# Shaping a nanobody interface on a Pseudomonas acyl carrier protein

Target, acyl carrier protein from Pseudomonas: MPARNSIDSSSKESMRAAIEIKVREVVSEVSGEDVRKVRLDSSLVSLDCEDNVEEIADAIQDEFDLDQIDDDVVEGWRTVGDICRYVLKYP

Starting nanobody: QVQLVESGGGLVQAGGSLRLSCAASGSTGFIFQMGWYRQAPGKQRELVAAIEVFGNINYADSVKGRFTLSRDNAKNTVYLQMNSLKPEDTAVYYCNVNGLRQYWGQGTQVTVSS

Backbone model:
């Protein structure tokens, strides 16, 4: 019988950090940029990722086991942080 | 889809030891936390031990020094070594895996007789 999840606010902060690191790693792999240069405020254009955003979306779906991300959501991503916020708010 | 395979429960006398294992398989890509909860009849489910992706391990106060959680990242498997078992450790032990989704095992009974 399932019981209430006991994850507290400090565990949620650690989960956010882990998600951010993993998203940065995905963008690093797709862009070819060193992950140390891939920050949350980095623009996908400056990382030369604008033409690869669908590849990023596919990799994010695989990494986090997500349903297909709507095209208009993917087209709206401008920064690495936008991707992180999407994953963090994923239902 | 994540599948959890638990093993290692059973009946043991007080002072004894058991080792639980839980292997997570399937395509998650991302696992933030793995560990064990337990629930005795008439009680709320409680955390026993959990390891986060960065290696931090949290133990319930009642098990510190007696239980040791470890992880084999290559196998996505956690182990709970339970030493110096007491009758109050009797419970169903549930493997728990947290990523964006939460997964639970079916539970394994641990019974510690006096």
């Amino acid at each position: 019988m399932p019981a209430r999840n006991s994850i507290d606010s400090s565990s949620k902060e650690s989960m956010r950090a882990a998600i951010e690191i993993k998203v940065r790693e995905v963008v690093s792999e797709v862009s070819g940029e060193d992950v140390r240069k891939v920050r949350l405020d980095s623009s996908l254009v400056s990382l030369d990722c604008e033409d690869n955003v669908e590849e990023i979306a596919d990799a994010i779906q695989d990494e986090f086991d997500l349903d297909q991300i709507d095209d208009d959501v993917v087209e709206g991503w401008r920064t690495v942080g936008d991707i992180c916020r999407y994953v963090l708010k994923y239902p | 889809q994540v599948q959890l395979v638990e093993s290692g429960g059973g009946l043991v006398q007080a002072g004894g030891s058991l080792r639980l294992s839980c292997a997570a398989s399937g395509s998650t890509g991302f696992i933030f936390q793995m560990g064990w909860y337990r629930q005795a009849p008439g009680k709320q489910r409680e955390l026993v031990a959990a390891i986060e992706v960065f290696g931090n391990i949290n133990y319930a106060d009642s098990v510190k020094g007696r239980f040791t959680l470890s992880r084999d990242n290559a196998k996505n498997t956690v182990y709970l070594q339970m030493n110096s078992l007491k009758p109050e450790d009797t419970a169903v032990y549930y493997c728990n895996v947290n990523g964006l989704r939460q997964y639970w095992g079916q539970g394994t009974q641990v019974t510690v007789s006096s």

The site centered on the target helix running through S11 to K22, together with nearby target residues E63, F64, D65 and V87. The nanobody met it with F30 and F32 from CDR1, E52 and F54 from CDR2, and L100 and Q102 from CDR3.

Numbering is sequential along each chain, and residues belong to the nanobody unless assigned to the target. All structures and binding effects were computed, with nothing measured experimentally.

## Mutant 1

With V53->L + F54->S + L100->D + Y103->W, the starting design was predicted to remain by far the better binder. F54 had covered target A17, A18 and I21, while L100 had rested against target F64 and V87. The mutant could not be placed reliably, plausibly because both nonpolar patches were now offered polar partners.

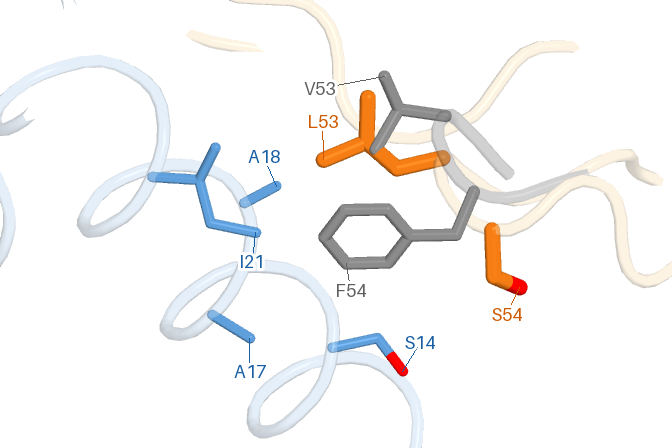
F54->S and V53->L overlaid on the earlier pose near target A17, A18 and I21, with old side chains gray, new ones orange and target residues blue. Dashes in these pictures mark polar contacts in a single prediction; the text follows the consensus of the predictions, so the two can differ.

## Mutant 2

F30->T + F32->M gave a binder modelled as much weaker than the running best, with no dependable orientation. F30 had lain against target A18, I19 and F64, and F32 against target S11, S14 and M15. Removing both rings probably left too little surface to cover the helix.

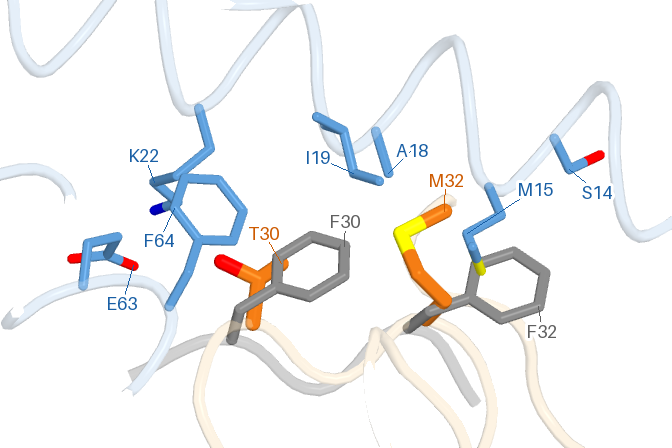
F30->T and F32->M overlaid on the earlier pose near target M15, A18, I19 and F64.

## Mutant 3

S27->F + F30->Y + F32->L + F54->D sharply weakened predicted binding. All the phenylalanines facing the target helix changed together, and no convincing complex emerged. Aspartate seemed especially unsuited to target A17, A18 and I21, though its effect was not isolated.

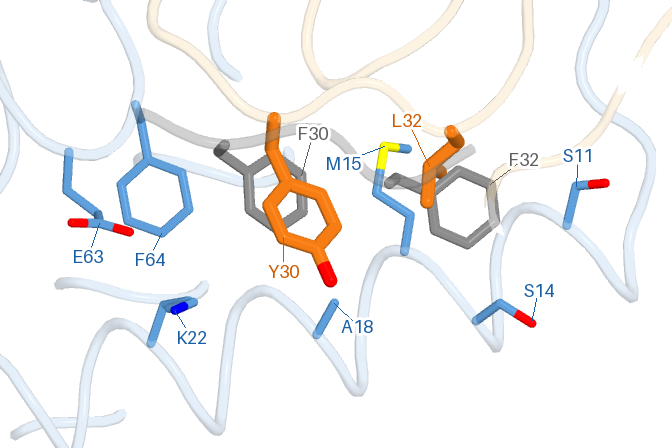
F30->Y and F32->L beside target S14, M15, A18 and F64.

## Mutant 4

The G29->K + F32->D + N98->H + Q102->S mutant was expected to lose much of its affinity. Its placement was uncertain, but it had traded the ring beside target M15 for a charge and shortened the side chain that had hydrogen-bonded to target N5. Either could have contributed.

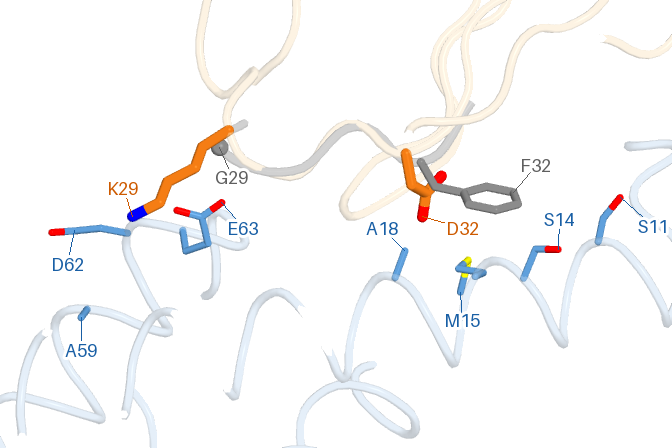
F32->D and G29->K overlaid on the earlier pose near target S14, M15, D62 and E63.

## Mutant 5

With N98->E, the running best was predicted to be outperformed, and the mutation was carried forward. In CDR3, asparagine had grazed target N5 and I7, whereas glutamate lightly touched target M15.

The benefit was probably indirect. F30 now also reached target M15, R101 formed a salt bridge with target D67, and Y103 hydrogen-bonded to target D65, suggesting that the loops had seated better.

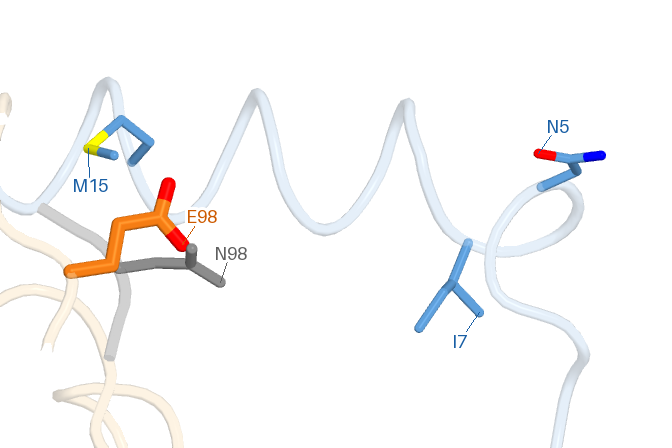
N98->E beside target N5, I7 and M15.

## Mutant 6

F54->T produced a binder computed to be weaker than the running best. The ring had spanned target S14, A17, A18 and I21, but threonine made no lasting contact. Alanines leave a low, nonpolar patch on a helix, and a short side chain apparently could not reach it.

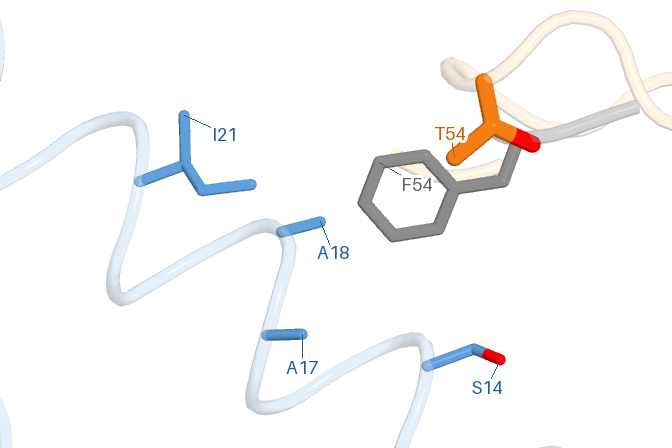
F54->T beside target S14, A17, A18 and I21.

## Mutant 7

R101->Y + Y103->E greatly weakened modelled binding and left the orientation unresolved. R101 had paired with target D67 and bonded to the backbone of target D65, a residue Y103 also engaged. Removing a positive charge and adding a negative one likely set CDR3 against this acidic loop.

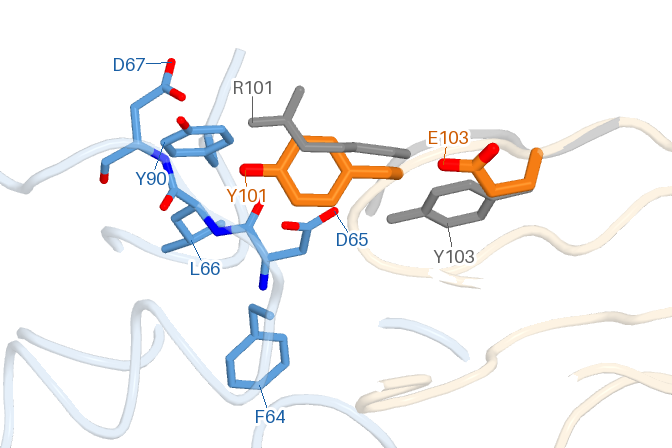
R101->Y and Y103->E overlaid on the earlier pose near target D65, L66 and D67.

## Mutant 8

The G29->S + F32->Y + N58->D + G99->A mutant gained predicted affinity and became the running best. Y32 kept the ring against target S14 and M15, extended to target A18, and added a hydrogen bond to target S14. The other contacts were glancing: S29 with target D62 and E63, D58 with target R4, and A99 with target M15.

Meanwhile, the links from E52, R101 and Y103 to target S11, D67 and D65, respectively, disappeared. Better helix coverage, or stiffer loops after replacing the glycines, may have outweighed those losses, but no single mutation could be credited.

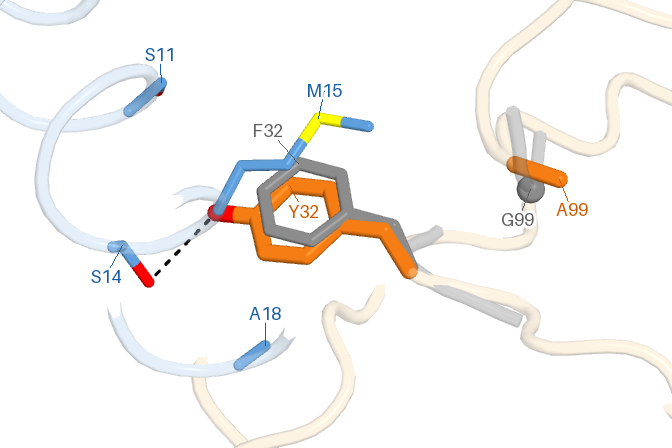
F32->Y and G99->A beside target S14, M15 and A18.

## Mutant 9

Against T28->V, the running best was predicted to stay the better binder. This CDR1 threonine had only brushed target E63. Valine settled against target F64 and D65, and E98 closed onto target M15, so the contacts did not explain the loss.

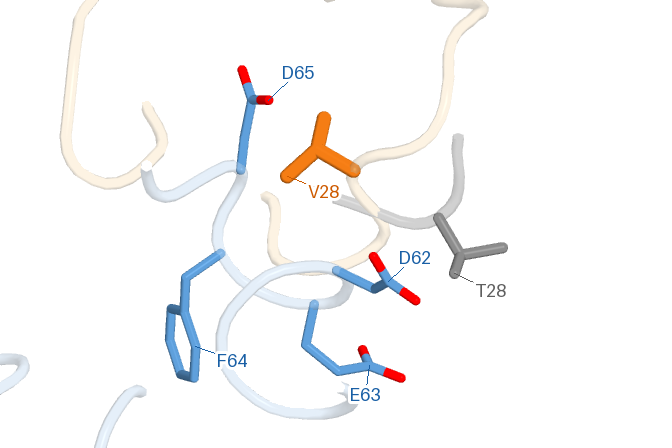
T28->V beside target E63, F64 and D65.

## Mutant 10

Y32->F + N56->V + E98->F + A99->G yielded a far weaker binder in the model, with no trustworthy pose. Positions 32 and 99 merely returned to earlier residues, and N56 had made no stable contact. A bulky ring at 98, beside target M15, was therefore a reasonable but unproven suspect.

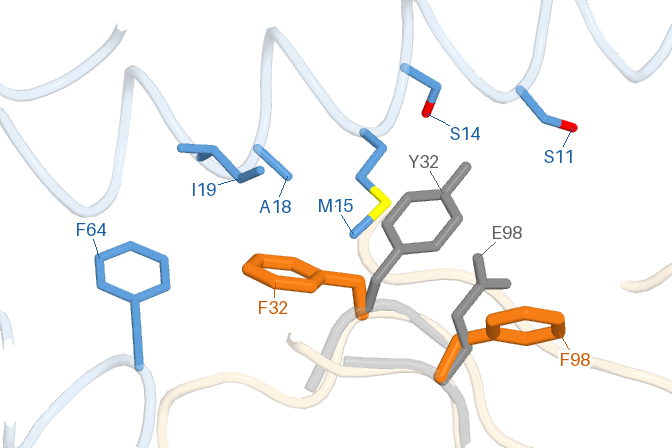
Y32->F and E98->F overlaid on the earlier pose near target S14, M15 and A18.

## Mutant 11

S29->N + F30->V + D58->T + L100->Y severely weakened computed binding, and the complex was poorly defined. F30 and L100 had shared target I19 and F64, with L100 also reaching target V87 and Y90. Shrinking one while enlarging the other may have spoiled this hydrophobic cluster.

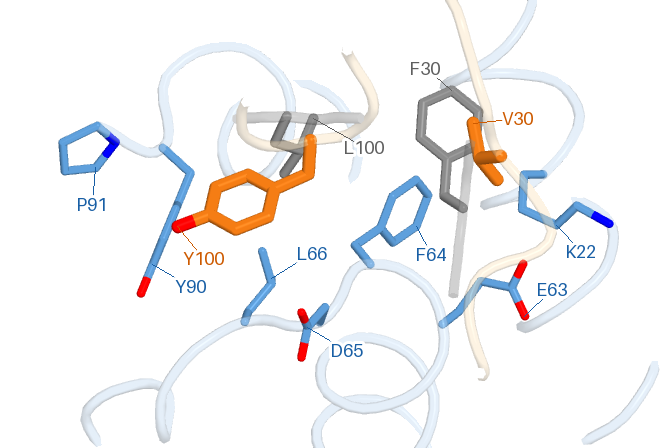
L100->Y and F30->V beside target K22, F64 and Y90.

## Mutant 12

The F54->M mutant was predicted to lose a great deal of affinity. Methionine held none of the ring's contacts with target S14, A17, A18 and I21. Y32 also lost its hydrogen bond to target S14, although S29 gained one to target E63. Hydrophobicity alone seemed insufficient here, perhaps because a flexible chain fits the patch less well than a flat ring.

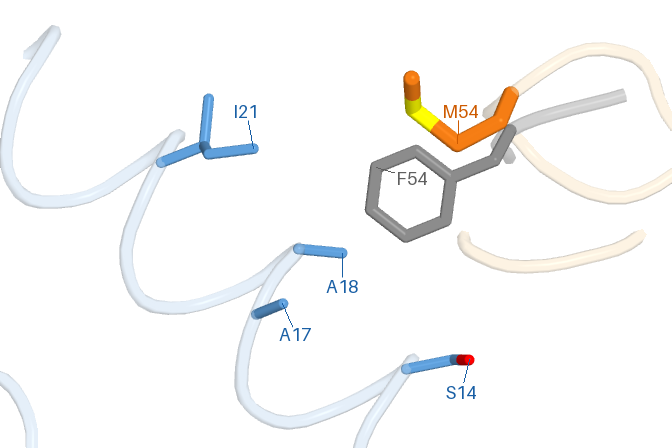
F54->M beside target S14, A17, A18 and I21.

## Mutant 13

With S29->H + D58->G + Y59->R + L100->R, the running best was expected to remain ahead. The nanobody shifted, and H29 leaned on target E63. R100 lay along target F64, L66 and Y90 and hydrogen-bonded to the backbone of target Y90 and P91, but gave up leucine's contacts with target I19 and V87.

F30 also lost target K22, and Y32 its bond to target S14. The new contacts may not have repaid the looser hold on the helix.

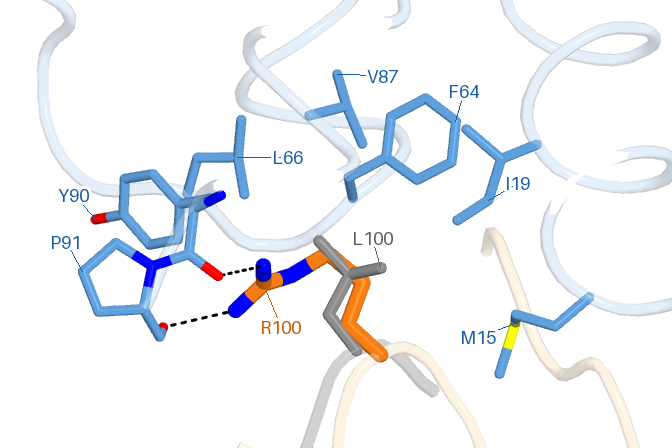
L100->R beside target I19, F64, V87, Y90 and P91.

## Mutant 14

F30->Y gave a binder predicted to be far weaker than the running best, with no reliable placement. F30 had nestled among target M15, A18, I19, K22 and F64, its backbone hydrogen-bonded to that of target E63. Only a hydroxyl was added, suggesting that the pocket lacked either room or a polar partner for it.

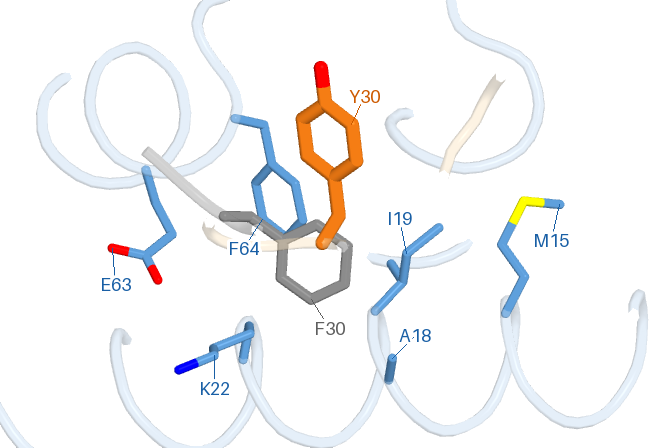
F30->Y beside target M15, A18, I19, K22 and F64.

## Mutant 15

S29->L + F54->Y greatly reduced modelled binding. Position 29 stayed peripheral, near target E63, while Y54 retained only target A18 from phenylalanine's footprint. That pointed toward the hydroxyl disturbing the ring's fit, although the leucine could not be excluded.

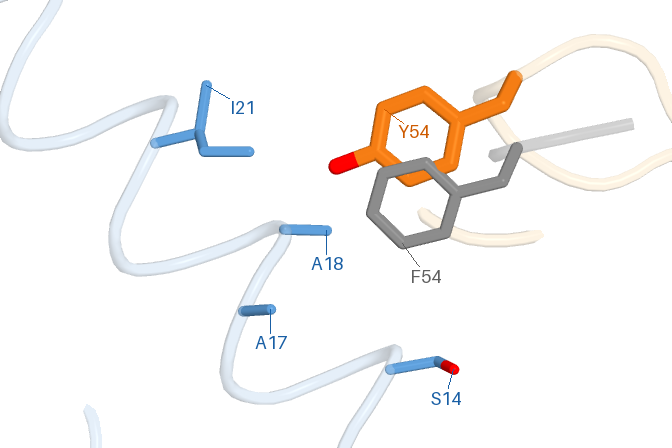
F54->Y beside target S14, A17, A18 and I21.

## Mutant 16

The S27->H + F30->M mutant suffered a large loss of predicted affinity and had no clear binding mode. S27 had only skimmed target D62, so the likelier cause was methionine failing to fill the ring's place between target I19 and F64.

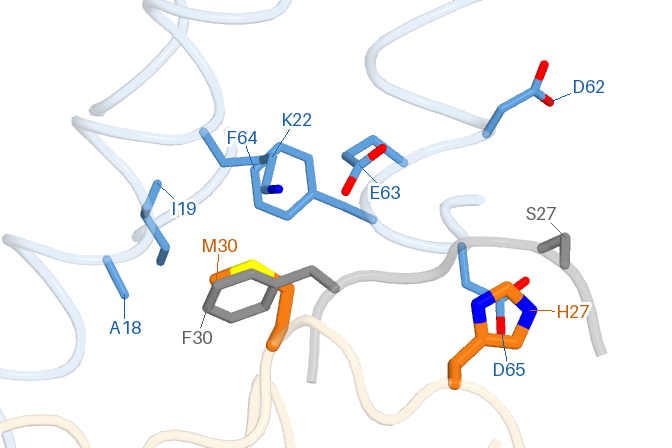
F30->M and S27->H beside target I19, D62, E63 and F64.

## Mutant 17

Against T28->S + F30->L + Y32->T + A99->S, the running best was computed to be much the better binder. No credible pose emerged. Both CDR1 rings that had covered target M15 and A18 were gone, and smaller, branched side chains presumably could not replace them.

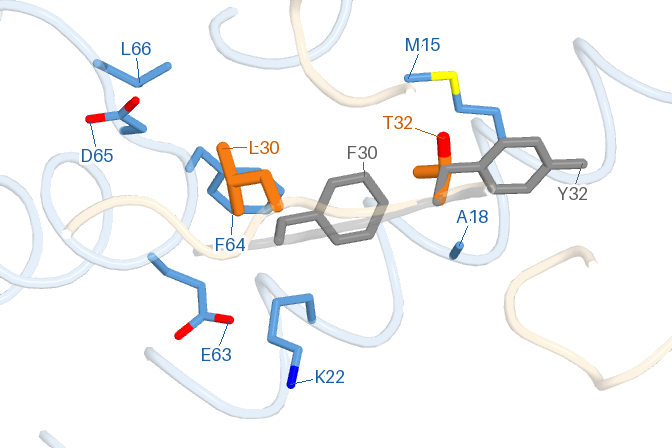
F30->L and Y32->T overlaid on the earlier pose near target M15, A18 and F64.

## Mutant 18

Y32->F + E52->N produced a binder predicted to be stronger, which became the running best. F32 surrendered the hydrogen bond to target S14 but still covered target S14, M15 and A18. N52 lost glutamate's faint contact with target S14.

The pose shifted, bringing S27 against target D65, S29 against target E63 and E98 against target M15. This reseating may explain the gain, though the mutations were not tested separately.

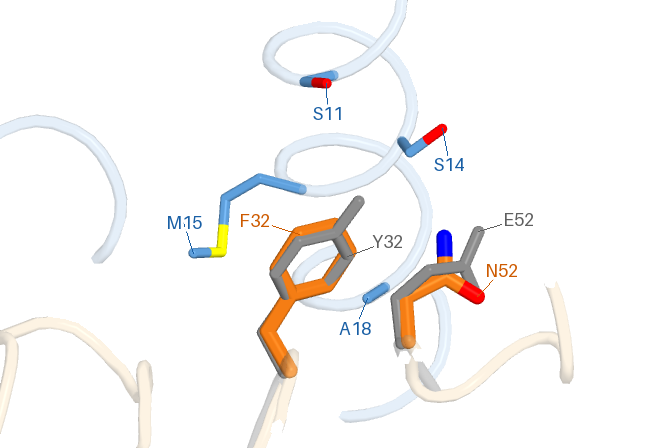
Y32->F and E52->N beside target S11, S14, M15 and A18.

## Mutant 19

S27->D + F30->T + F54->Y + D58->S drastically weakened predicted binding and left the interface undefined. S27 had hydrogen-bonded to target D65, which aspartate would probably repel. Threonine also removed the ring beside target I19 and F64, while tyrosine again brought a hydroxyl toward the nonpolar helix patch.

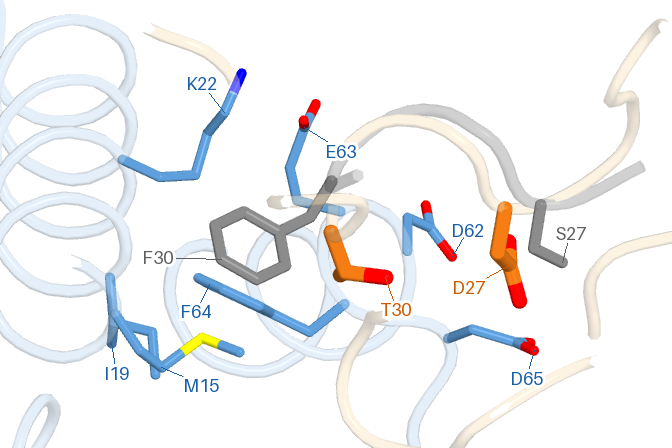
F30->T and S27->D overlaid on the earlier pose near target I19, F64 and D65.

## The best design and what the target wants

Mutant 18 was the overall best, predicted to bind far better than the start and with a confidently modelled interface. It carried G29->S + E52->N + N58->D + N98->E + G99->A, position 32 having returned to phenylalanine.

Final nanobody: QVQLVESGGGLVQAGGSLRLSCAASGSTSFIFQMGWYRQAPGKQRELVAAINVFGNIDYADSVKGRFTLSRDNAKNTVYLQMNSLKPEDTAVYYCNVEALRQYWGQGTQVTVSS

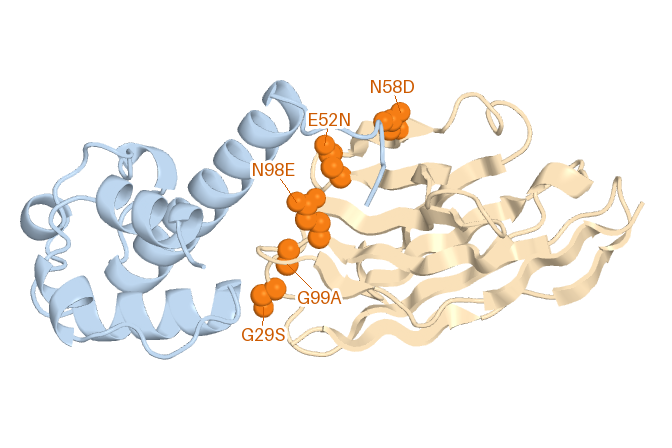
The final complex, with the target pale blue, the nanobody pale orange and side chains differing from the start as orange spheres.

The predictions favored keeping the hydrophobic core and adjusting its surroundings. Phenylalanine was preferred at 30, between the target helix and target F64, and at 54, over target A17, A18 and I21; single mutations supported both. Combined mutations suggested an aromatic ring at 32 against target S14, M15 and A18, with the hydroxyl optional, and leucine at 100 against target I19, F64, V87 and Y90.

Around that core, the favored design had small polar residues at 27 to 29 beside target E63 and D65, E98 against target M15, and R101 bonded to the backbone of target P91. The predictions argued against shortening, charging or hydroxylating F30 and F54, against methionine as a substitute for either, and more tentatively against acidic residues facing target D65. Extra contacts at the rim did not by themselves signal better predicted binding.